# Fitting a nanobody to a Brachyspira protein

The nanobody covers a surface made mostly of β-strands on its target, an unclassified protein from Brachyspira. Aromatic and aliphatic side chains lie there among polar and acidic ones.

Target sequence: MDLVTKYLDDHKIDFNILTESIITIWHNDTFFEILKDDTKYIIKTCNEELDFKVLETSFDVGNLIFKLAKILNYPI

Starting nanobody: QLQLVESGGGLVQAGGSLRLSCTASGSTNEMGWFRQGPGKEREFVAVIVIRVGRLYYVDSVKGRFTISRDNAKNTLYLQMNSLKSEDTAVYYCAANVRRSRRFDYWGKGTRVTVSS

The predicted pose of the binder on its target:
């Protein structure tokens, strides 16, 4: 998760580290969460009805950051 | 500067219940409870993301503890049921007024002791 938080910091994106496995993100009034287990990372968001859905699943941090950049619409 | 005041700690028998309260002096975005047991590091217990109602719990309290919030009173609650001796800790309220890297504001803590 250190590379993820560095990426978010570098782009001045609001986030909160809840645990080593959970990061919450607010970007353009949209809520995202990053969940980590032993094997993977999951990015979830919610709609206006507060229904949560999986946006992406990644098996390494490099791929996670690439997908996160695409979701947040930030250039590399 | 945001102030957080906890209350509701005390001595309770194992299997009993207790409700903690935390009143915030202003608007908050995320609020939660952390605890520090004897000889242990402070650990996450429960968090609410207020705008979307997302709740998180540490596995050891799922089904026993419930986090909730009264928006009119700016008050966060932790309902603790089926208490165990391992729940003995100082419980801290935490909050963030901005969505930034960690919780920025902390209460002084309230002590919970669970006796057998």
């Amino acid at each position: 998760m250190d590379l993820v938080t560095k990426y978010l910091d570098d782009h001045k994106i609001d986030f909160n580290i809840l645990t080593e496995s959970i990061i919450t993100i607010w970007h353009n009034d949209t809520f995202f969460e990053i969940l980590k287990d032993d094997t993977k990372y999951i990015i979830k968001t919610c709609n206006e009805e507060l229904d949560f859905k999986v946006l992406e699943t990644s098996f390494d941090v490099g791929n996670l950051i690439f997908k996160l950049a695409k979701i947040l619409n930030y250039p590399i | 500067q945001l102030q957080l005041v906890e209350s509701g700690g005390g001595l309770v028998q194992a299997g009993g219940s207790l409700r903690l309260s935390c009143t915030a002096s202003g608007s908050t975005n995320e609020m939660g409870w952390f605890r520090q047991g004897p000889g242990k590091e402070r650990e996450f217990v429960a968090v609410i993301v207020i705008r979307v109602g997302r709740l998180y719990y540490v596995d050891s309290v799922k089904g026993r503890f419930t986090i909730s919030r009264d928006n009119a009173k700016n008050t966060l609650y932790l309902q603790m049921n089926s208490l165990k001796s391992e729940d003995t800790a100082v419980y801290y309220c935490a909050a963030n007024v901005r969505r930034s890297r960690r919780f920025d504001y902390w209460g002084k803590g309230t002590r919970v002791t669970v006796s057998s």

All structures and outcomes here are computed predictions, untested by experiment. Numbering runs sequentially along each chain and follows no antibody scheme. Each mutant is made from the incumbent, the best design so far, by substitutions around the binding loops CDR2 and CDR3.

## 1. Position 99

Arg99, in the binder's CDR3, rests against target Asp14. Is there any binding penalty from proline in its place?

None is predicted, and no bonus either. Proline keeps that contact, suggesting that the charge is dispensable here. The starting design remains the incumbent.

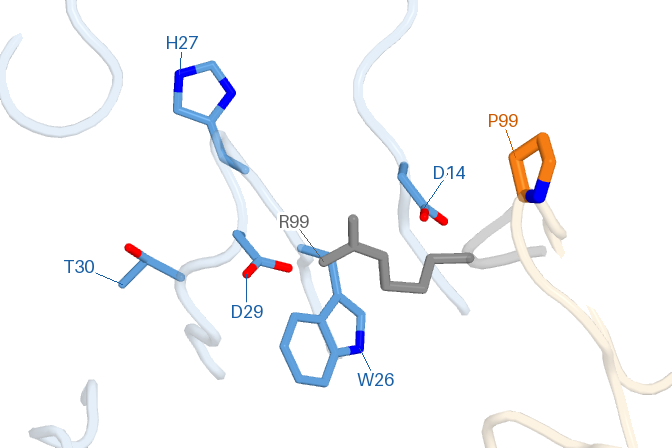
Proline (orange) replaces Arg99 (gray) near target Asp14 and Trp26 (blue). In every panel, a dashed line is a polar contact in that particular model; only those that persist from model to model count as bonds in the text.

## 2. Positions 99 and 101

Consider tyrosine in place of Arg99, beside target Asp14, and glutamate in place of Arg101, which pairs with target Asp9 and contacts Phe15 and Ile17. Does this raise, lower or preserve binding?

It lowers predicted binding. Tyr99 hydrogen-bonds to target Trp26, but Glu101 puts a negative charge near Asp9, probably turning attraction into repulsion.

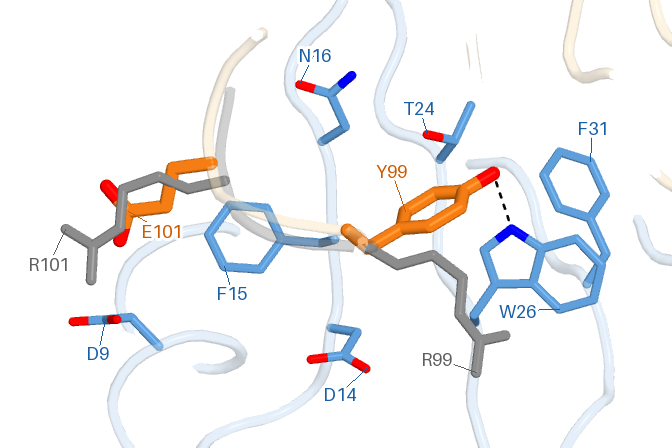
Tyr99 and Glu101 replace arginines near target Asp9 and Trp26.

## 3. Positions 52, 54 and 101

In CDR2, Val52 sits against a hydrophobic patch around target Trp26 and Phe31. Binder Arg54 and Arg101 form salt bridges with target Glu33 and Asp9. How does a mutant with leucine, tyrosine and leucine at these respective positions stack up against the incumbent?

Far behind on predicted binding. No reliable placement emerges, so the lost salt bridges are only a possible cause.

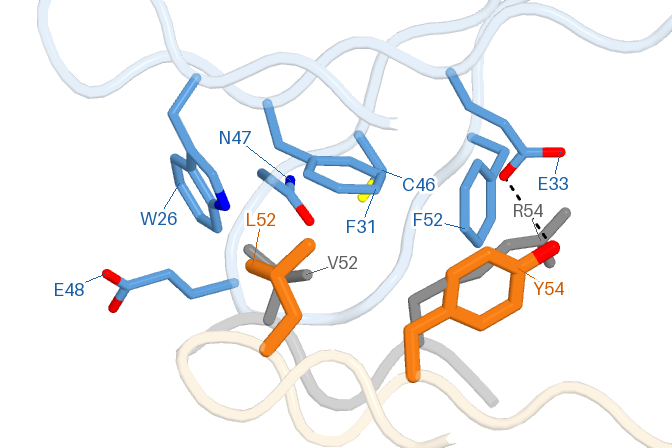
Leu52 and Tyr54 replace valine and arginine near target Phe31 and Glu33.

## 4. Position 103

Binder Phe103 leans on target Leu18. With glycine in its place, is the nanobody a stronger or weaker binder?

Much weaker, by prediction. Glycine makes no lasting contact, and neighbouring Arg102 loses its backbone hydrogen bond to target Asn16. The ring probably both covers Leu18 and steadies the loop.

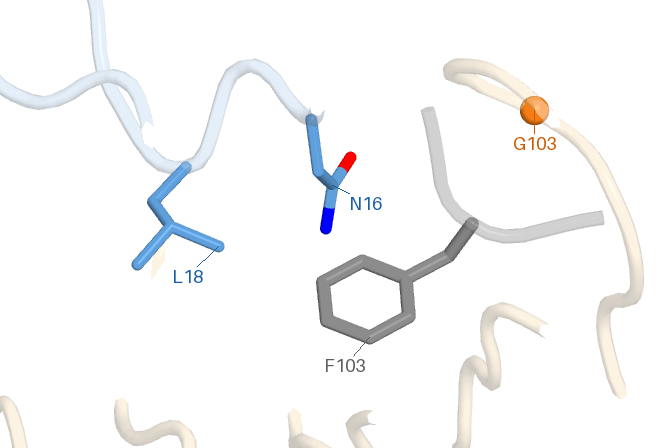
Glycine replaces Phe103 near target Asn16 and Leu18.

## 5. Position 49

Could tyrosine in place of Val49, which touches target Trp26 and Phe31, cost the binder some grip?

Yes, the modelled grip loosens. Tyrosine hydrogen-bonds to target Asn16 and Thr24, while binder Glu30 loses its bonds to both. The larger side chain seems to displace a useful neighbour.

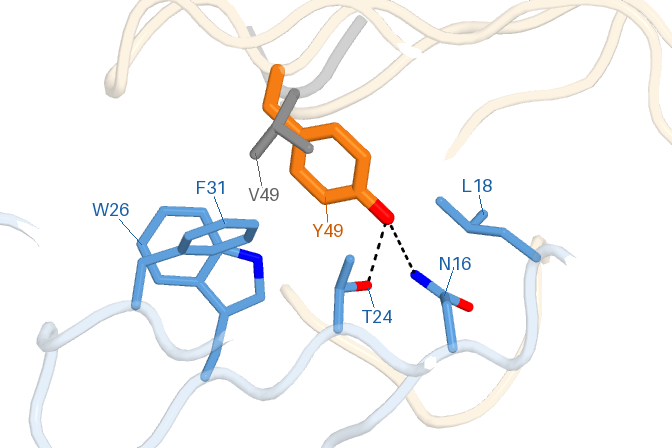
Tyrosine replaces Val49 near target Asn16 and Thr24.

## 6. Positions 99 and 101

Binder Arg99 touches target Asp14, and Arg101 pairs with target Asp9. Would a mutant with phenylalanine and threonine in their respective places bind less well?

Yes, it is expected to. Contacts with target Asp14, Phe15 and Ile17 survive, but nothing replaces the Asp9 salt bridge, a plausible source of the loss.

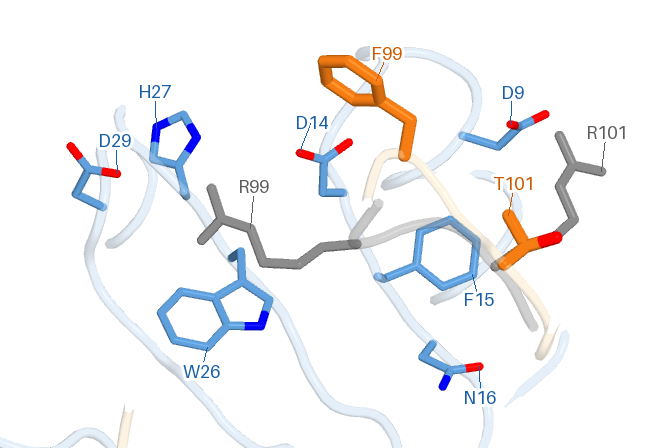
Phe99 and Thr101 replace arginines near target Asp9 and Asp14.

## 7. Positions 96, 100 and 101

Binder Asn96 has no lasting contact, Ser100 grazes target Phe15 and Asn16, and Arg101 holds target Asp9. Is there any penalty from isoleucine in place of Asn96, arginine in place of Ser100 and serine in place of Arg101?

None; the prediction is a bonus, and this mutant becomes the incumbent. Arg100 takes over the Asp9 salt bridge and lies along target Lys12, Ile13 and Phe15. Ser101 makes backbone hydrogen bonds along the target strand from Phe15 to Ile17, and Ile96 meets target Asn16. The loop appears better seated, though no single substitution can claim the credit.

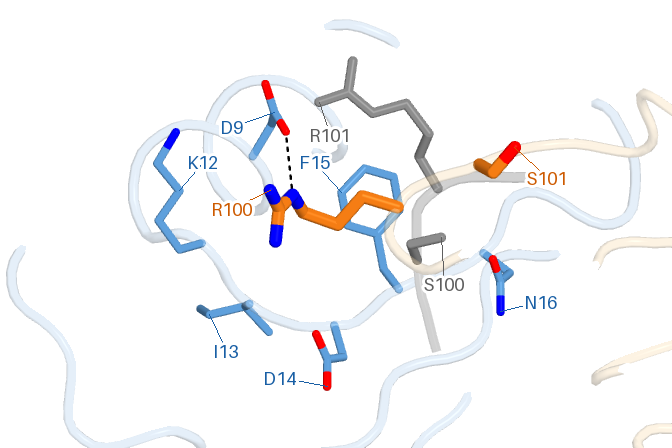
Arg100 and Ser101 replace serine and arginine near target Asp9 and Phe15.

## 8. Positions 49, 101 and 102

Consider isoleucine in place of both Val49 and Ser101, and lysine in place of Arg102. These respectively touch the target's Phe31, its strand around Asn16, and its Ile17. Does binding rise, fall or hold?

Predicted binding falls sharply. Ile101 lacks serine's backbone hydrogen bonds, and Lys102 leaves target Ile17. Disrupted pairing with the strand may be responsible.

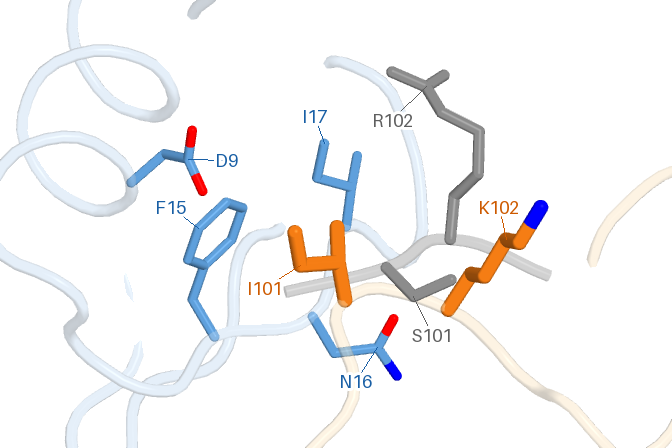
Ile101 and Lys102 replace serine and arginine near target Phe15 and Ile17.

## 9. Positions 51, 54 and 100

Binder Arg51, Arg54 and Arg100 pair with target Asp29, Glu33 and Asp9. How does a mutant with tyrosine, asparagine and glutamine in their respective places compare with the incumbent?

Its computed binding trails far behind, with no dependable bound arrangement. Removing so much charge complementarity is a likely explanation.

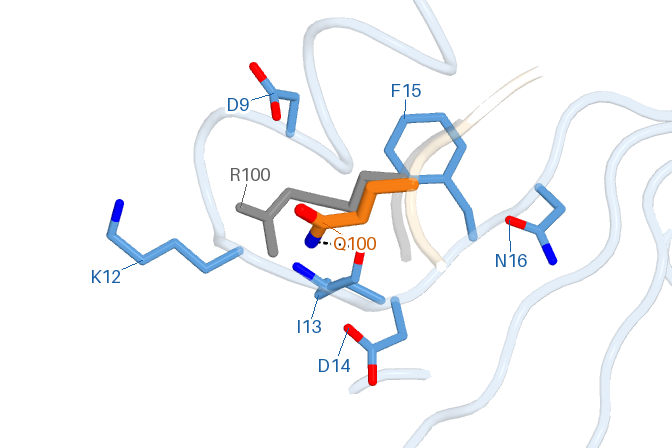
Glutamine replaces Arg100 near target Asp9 and Phe15.

## 10. Positions 51 and 98

Binder Arg51 contacts target Trp26 and Asp29, while Arg98 brushes target Asn16. With serine in place of Arg51 and glycine in place of Arg98, is binding stronger or weaker?

Neither; it is predicted to be about on par, and the incumbent stays. Ser51 keeps the Trp26 contact without the Asp29 salt bridge. A new backbone hydrogen bond from Gly98 to target Asn16 may compensate, or the bridge may matter little.

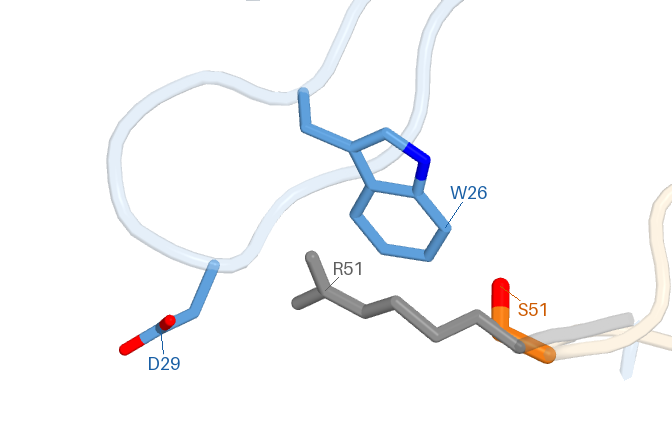
Serine replaces Arg51 near target Trp26 and Asp29.

## 11. Position 102

Binder Arg102 lies against target Ile17. Could tyrosine in its place cost some grip?

Yes, the predicted grip slackens. Tyrosine still touches Ile17, while binder Arg54, in another loop, slips off target Phe31. The contacts offer no clear explanation.

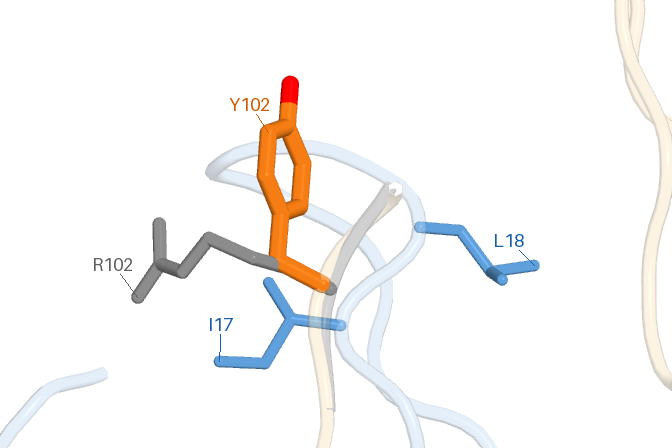
Tyrosine replaces Arg102 near target Ile17 and Leu18.

## 12. Positions 99 and 103

Binder Arg99 now forms a salt bridge with target Asp14, and Phe103 covers target Leu18. Would the nanobody bind less well with tyrosine in place of Arg99 and tryptophan in place of Phe103?

No, it is predicted to bind better, and both substitutions carry forward. Tyr99 spans target Asp14 and Trp26. Trp103 still covers target Leu18 and also hydrogen-bonds to its backbone, something phenylalanine's ring cannot do. Together these gains seem to outweigh lost contacts with target Ile17.

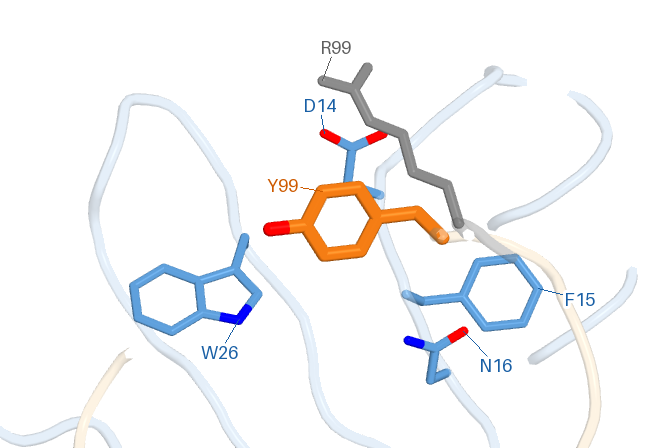
Tyrosine replaces Arg99 near target Asp14 and Trp26.

## 13. Position 52

Is there any binding penalty from isoleucine in place of Val52, which touches target Trp26 and Phe31?

None; it brings a computed bonus and joins the incumbent. Isoleucine keeps both contacts and reaches target Glu48 and Leu50. Its extra carbon probably fills this largely hydrophobic patch more completely.

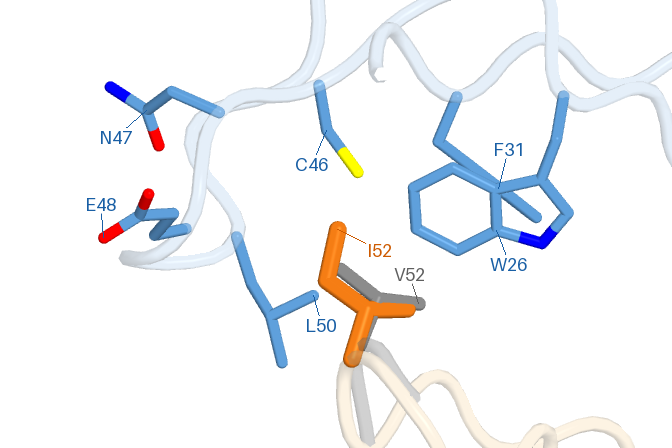
Isoleucine replaces Val52 near target Trp26, Phe31, Glu48 and Leu50.

## 14. Positions 54, 99 and 101

Consider asparagine in place of Arg54, histidine in place of Tyr99 and leucine in place of Ser101, whose target partners include Glu33, Trp26 and Asn16 respectively. Does this raise, lower or preserve binding?

It greatly lowers predicted binding and leaves the nanobody's position uncertain. Losing the Glu33 salt bridge and crowding position 101 could both contribute.

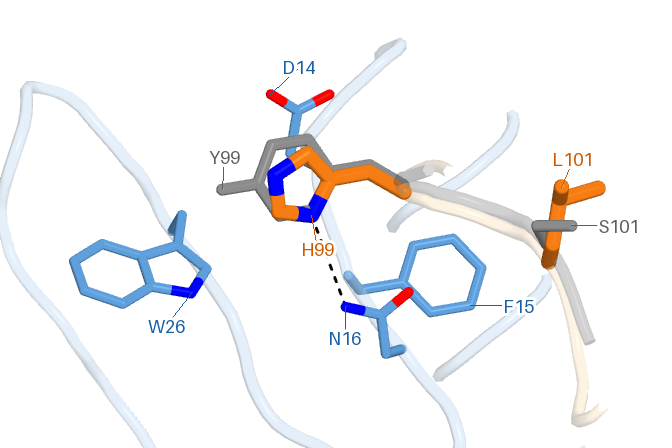
His99 and Leu101 replace tyrosine and serine near target Asn16 and Trp26.

## 15. Positions 51, 53 and 99

Binder Arg51 pairs with target Asp29, Gly53 skims target Leu50, and Tyr99 touches target Asp14 and Trp26. How does a mutant with tyrosine, leucine and phenylalanine in their respective places stack up?

Far behind the incumbent in modelled binding. Phe99 keeps tyrosine's contacts, but Tyr51 hardly reaches target Trp26 and Leu53 finds no steady partner. The trouble may lie in CDR2, where glycine could permit a turn that leucine resists.

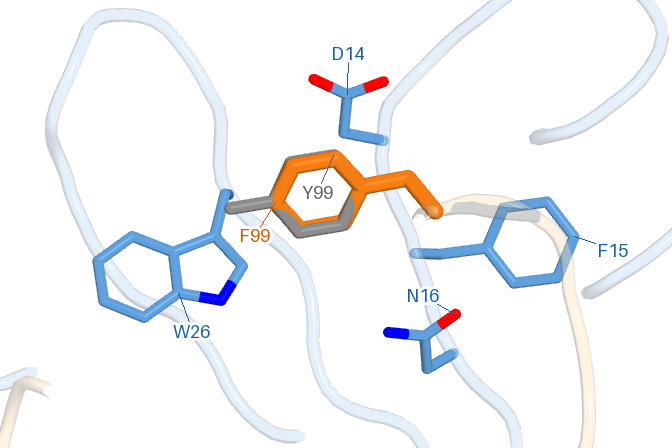
Phenylalanine replaces Tyr99 near target Asp14 and Trp26.

## 16. Positions 51, 56 and 99

Binder Tyr56 lies across target Leu18, Ile22 and Thr24 and hydrogen-bonds to Glu33. Binder Arg51 and Tyr99 both touch target Trp26. With valine in place of Arg51, glutamate in place of Tyr56 and threonine in place of Tyr99, is binding stronger or weaker?

Far weaker, by prediction, with no trustworthy placement. Glutamate would remove a broad ring and could repel target Glu33, though its effect is not isolated.

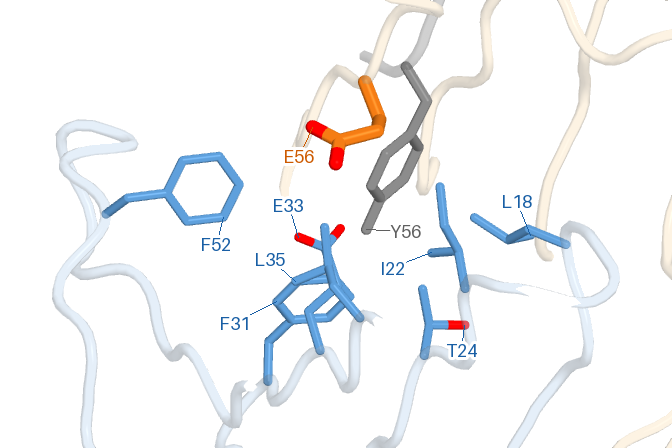
Glutamate replaces Tyr56 near target Leu18, Ile22 and Glu33.

## 17. Positions 56 and 101

Binder Tyr56 stretches from target Leu18 to Glu33, and Ser101 bonds to target Asn16. Could valine in place of Tyr56 and asparagine in place of Ser101 cost some grip?

Yes, the computed grip loosens greatly. Val56 retains only target Ile22, and Asn101 scarcely meets the target strand. Either loss could matter.

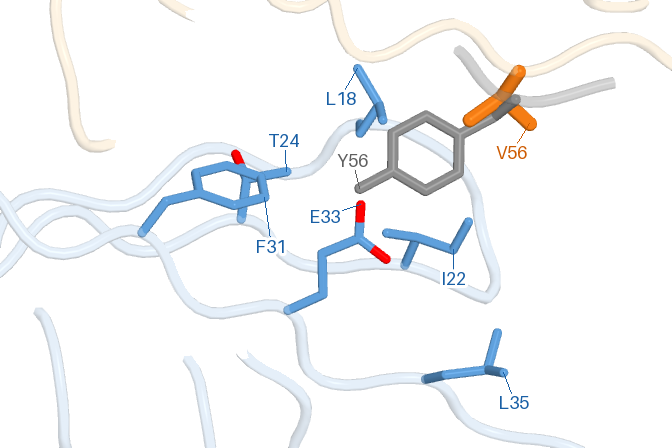
Valine replaces Tyr56 near target Ile22, Thr24 and Glu33.

## 18. Position 101

Would the nanobody bind less well with only asparagine in place of Ser101, whose backbone bonds to target Asn16?

Yes, it is predicted to bind much less well. Asn101 makes a backbone hydrogen bond to target Ile17 instead, binder Arg98 loses its bond to Asn16, and Arg100 sits less snugly on target Asp9. With arginine at 100, the loop seems to need a small neighbour.

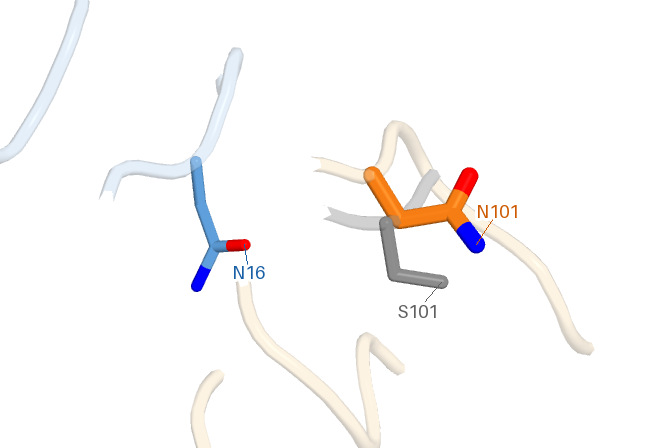
Asparagine replaces Ser101 near target Asn16.

## What does this target want from a binder?

The best design is mutant 13, predicted to bind far better than the start. It carries Ile52, Ile96, Tyr99, Arg100, Ser101 and Trp103.

Final nanobody: QLQLVESGGGLVQAGGSLRLSCTASGSTNEMGWFRQGPGKEREFVAVIVIRIGRLYYVDSVKGRFTISRDNAKNTLYLQMNSLKSEDTAVYYCAAIVRYRSRWDYWGKGTRVTVSS

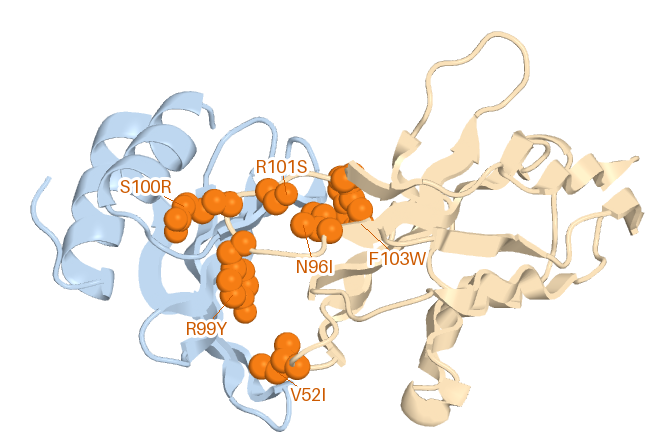
The final complex shows the target in pale blue, the binder in pale orange and the substituted side chains as orange spheres.

The predictions favor closely fitted hydrophobic side chains flanked by salt bridges. Around CDR2, that means isoleucine at 52 against target Trp26 and Phe31, compact valine at 49, and probably tyrosine at 56 and arginine at 54 to engage target Glu33.

In CDR3, they favor arginine at 100 reaching target Asp9, with serine at 101 and backbone hydrogen bonds to target Phe15 and Asn16. Position 103 calls for an aromatic ring over target Leu18, and tryptophan there does best in combination with tyrosine at 99.

The predictions argue against glycine at 103, tyrosine at 49 or 102, enlarging Ser101 beside Arg100, placing acids opposite the target's acids, and removing several salt bridges at once.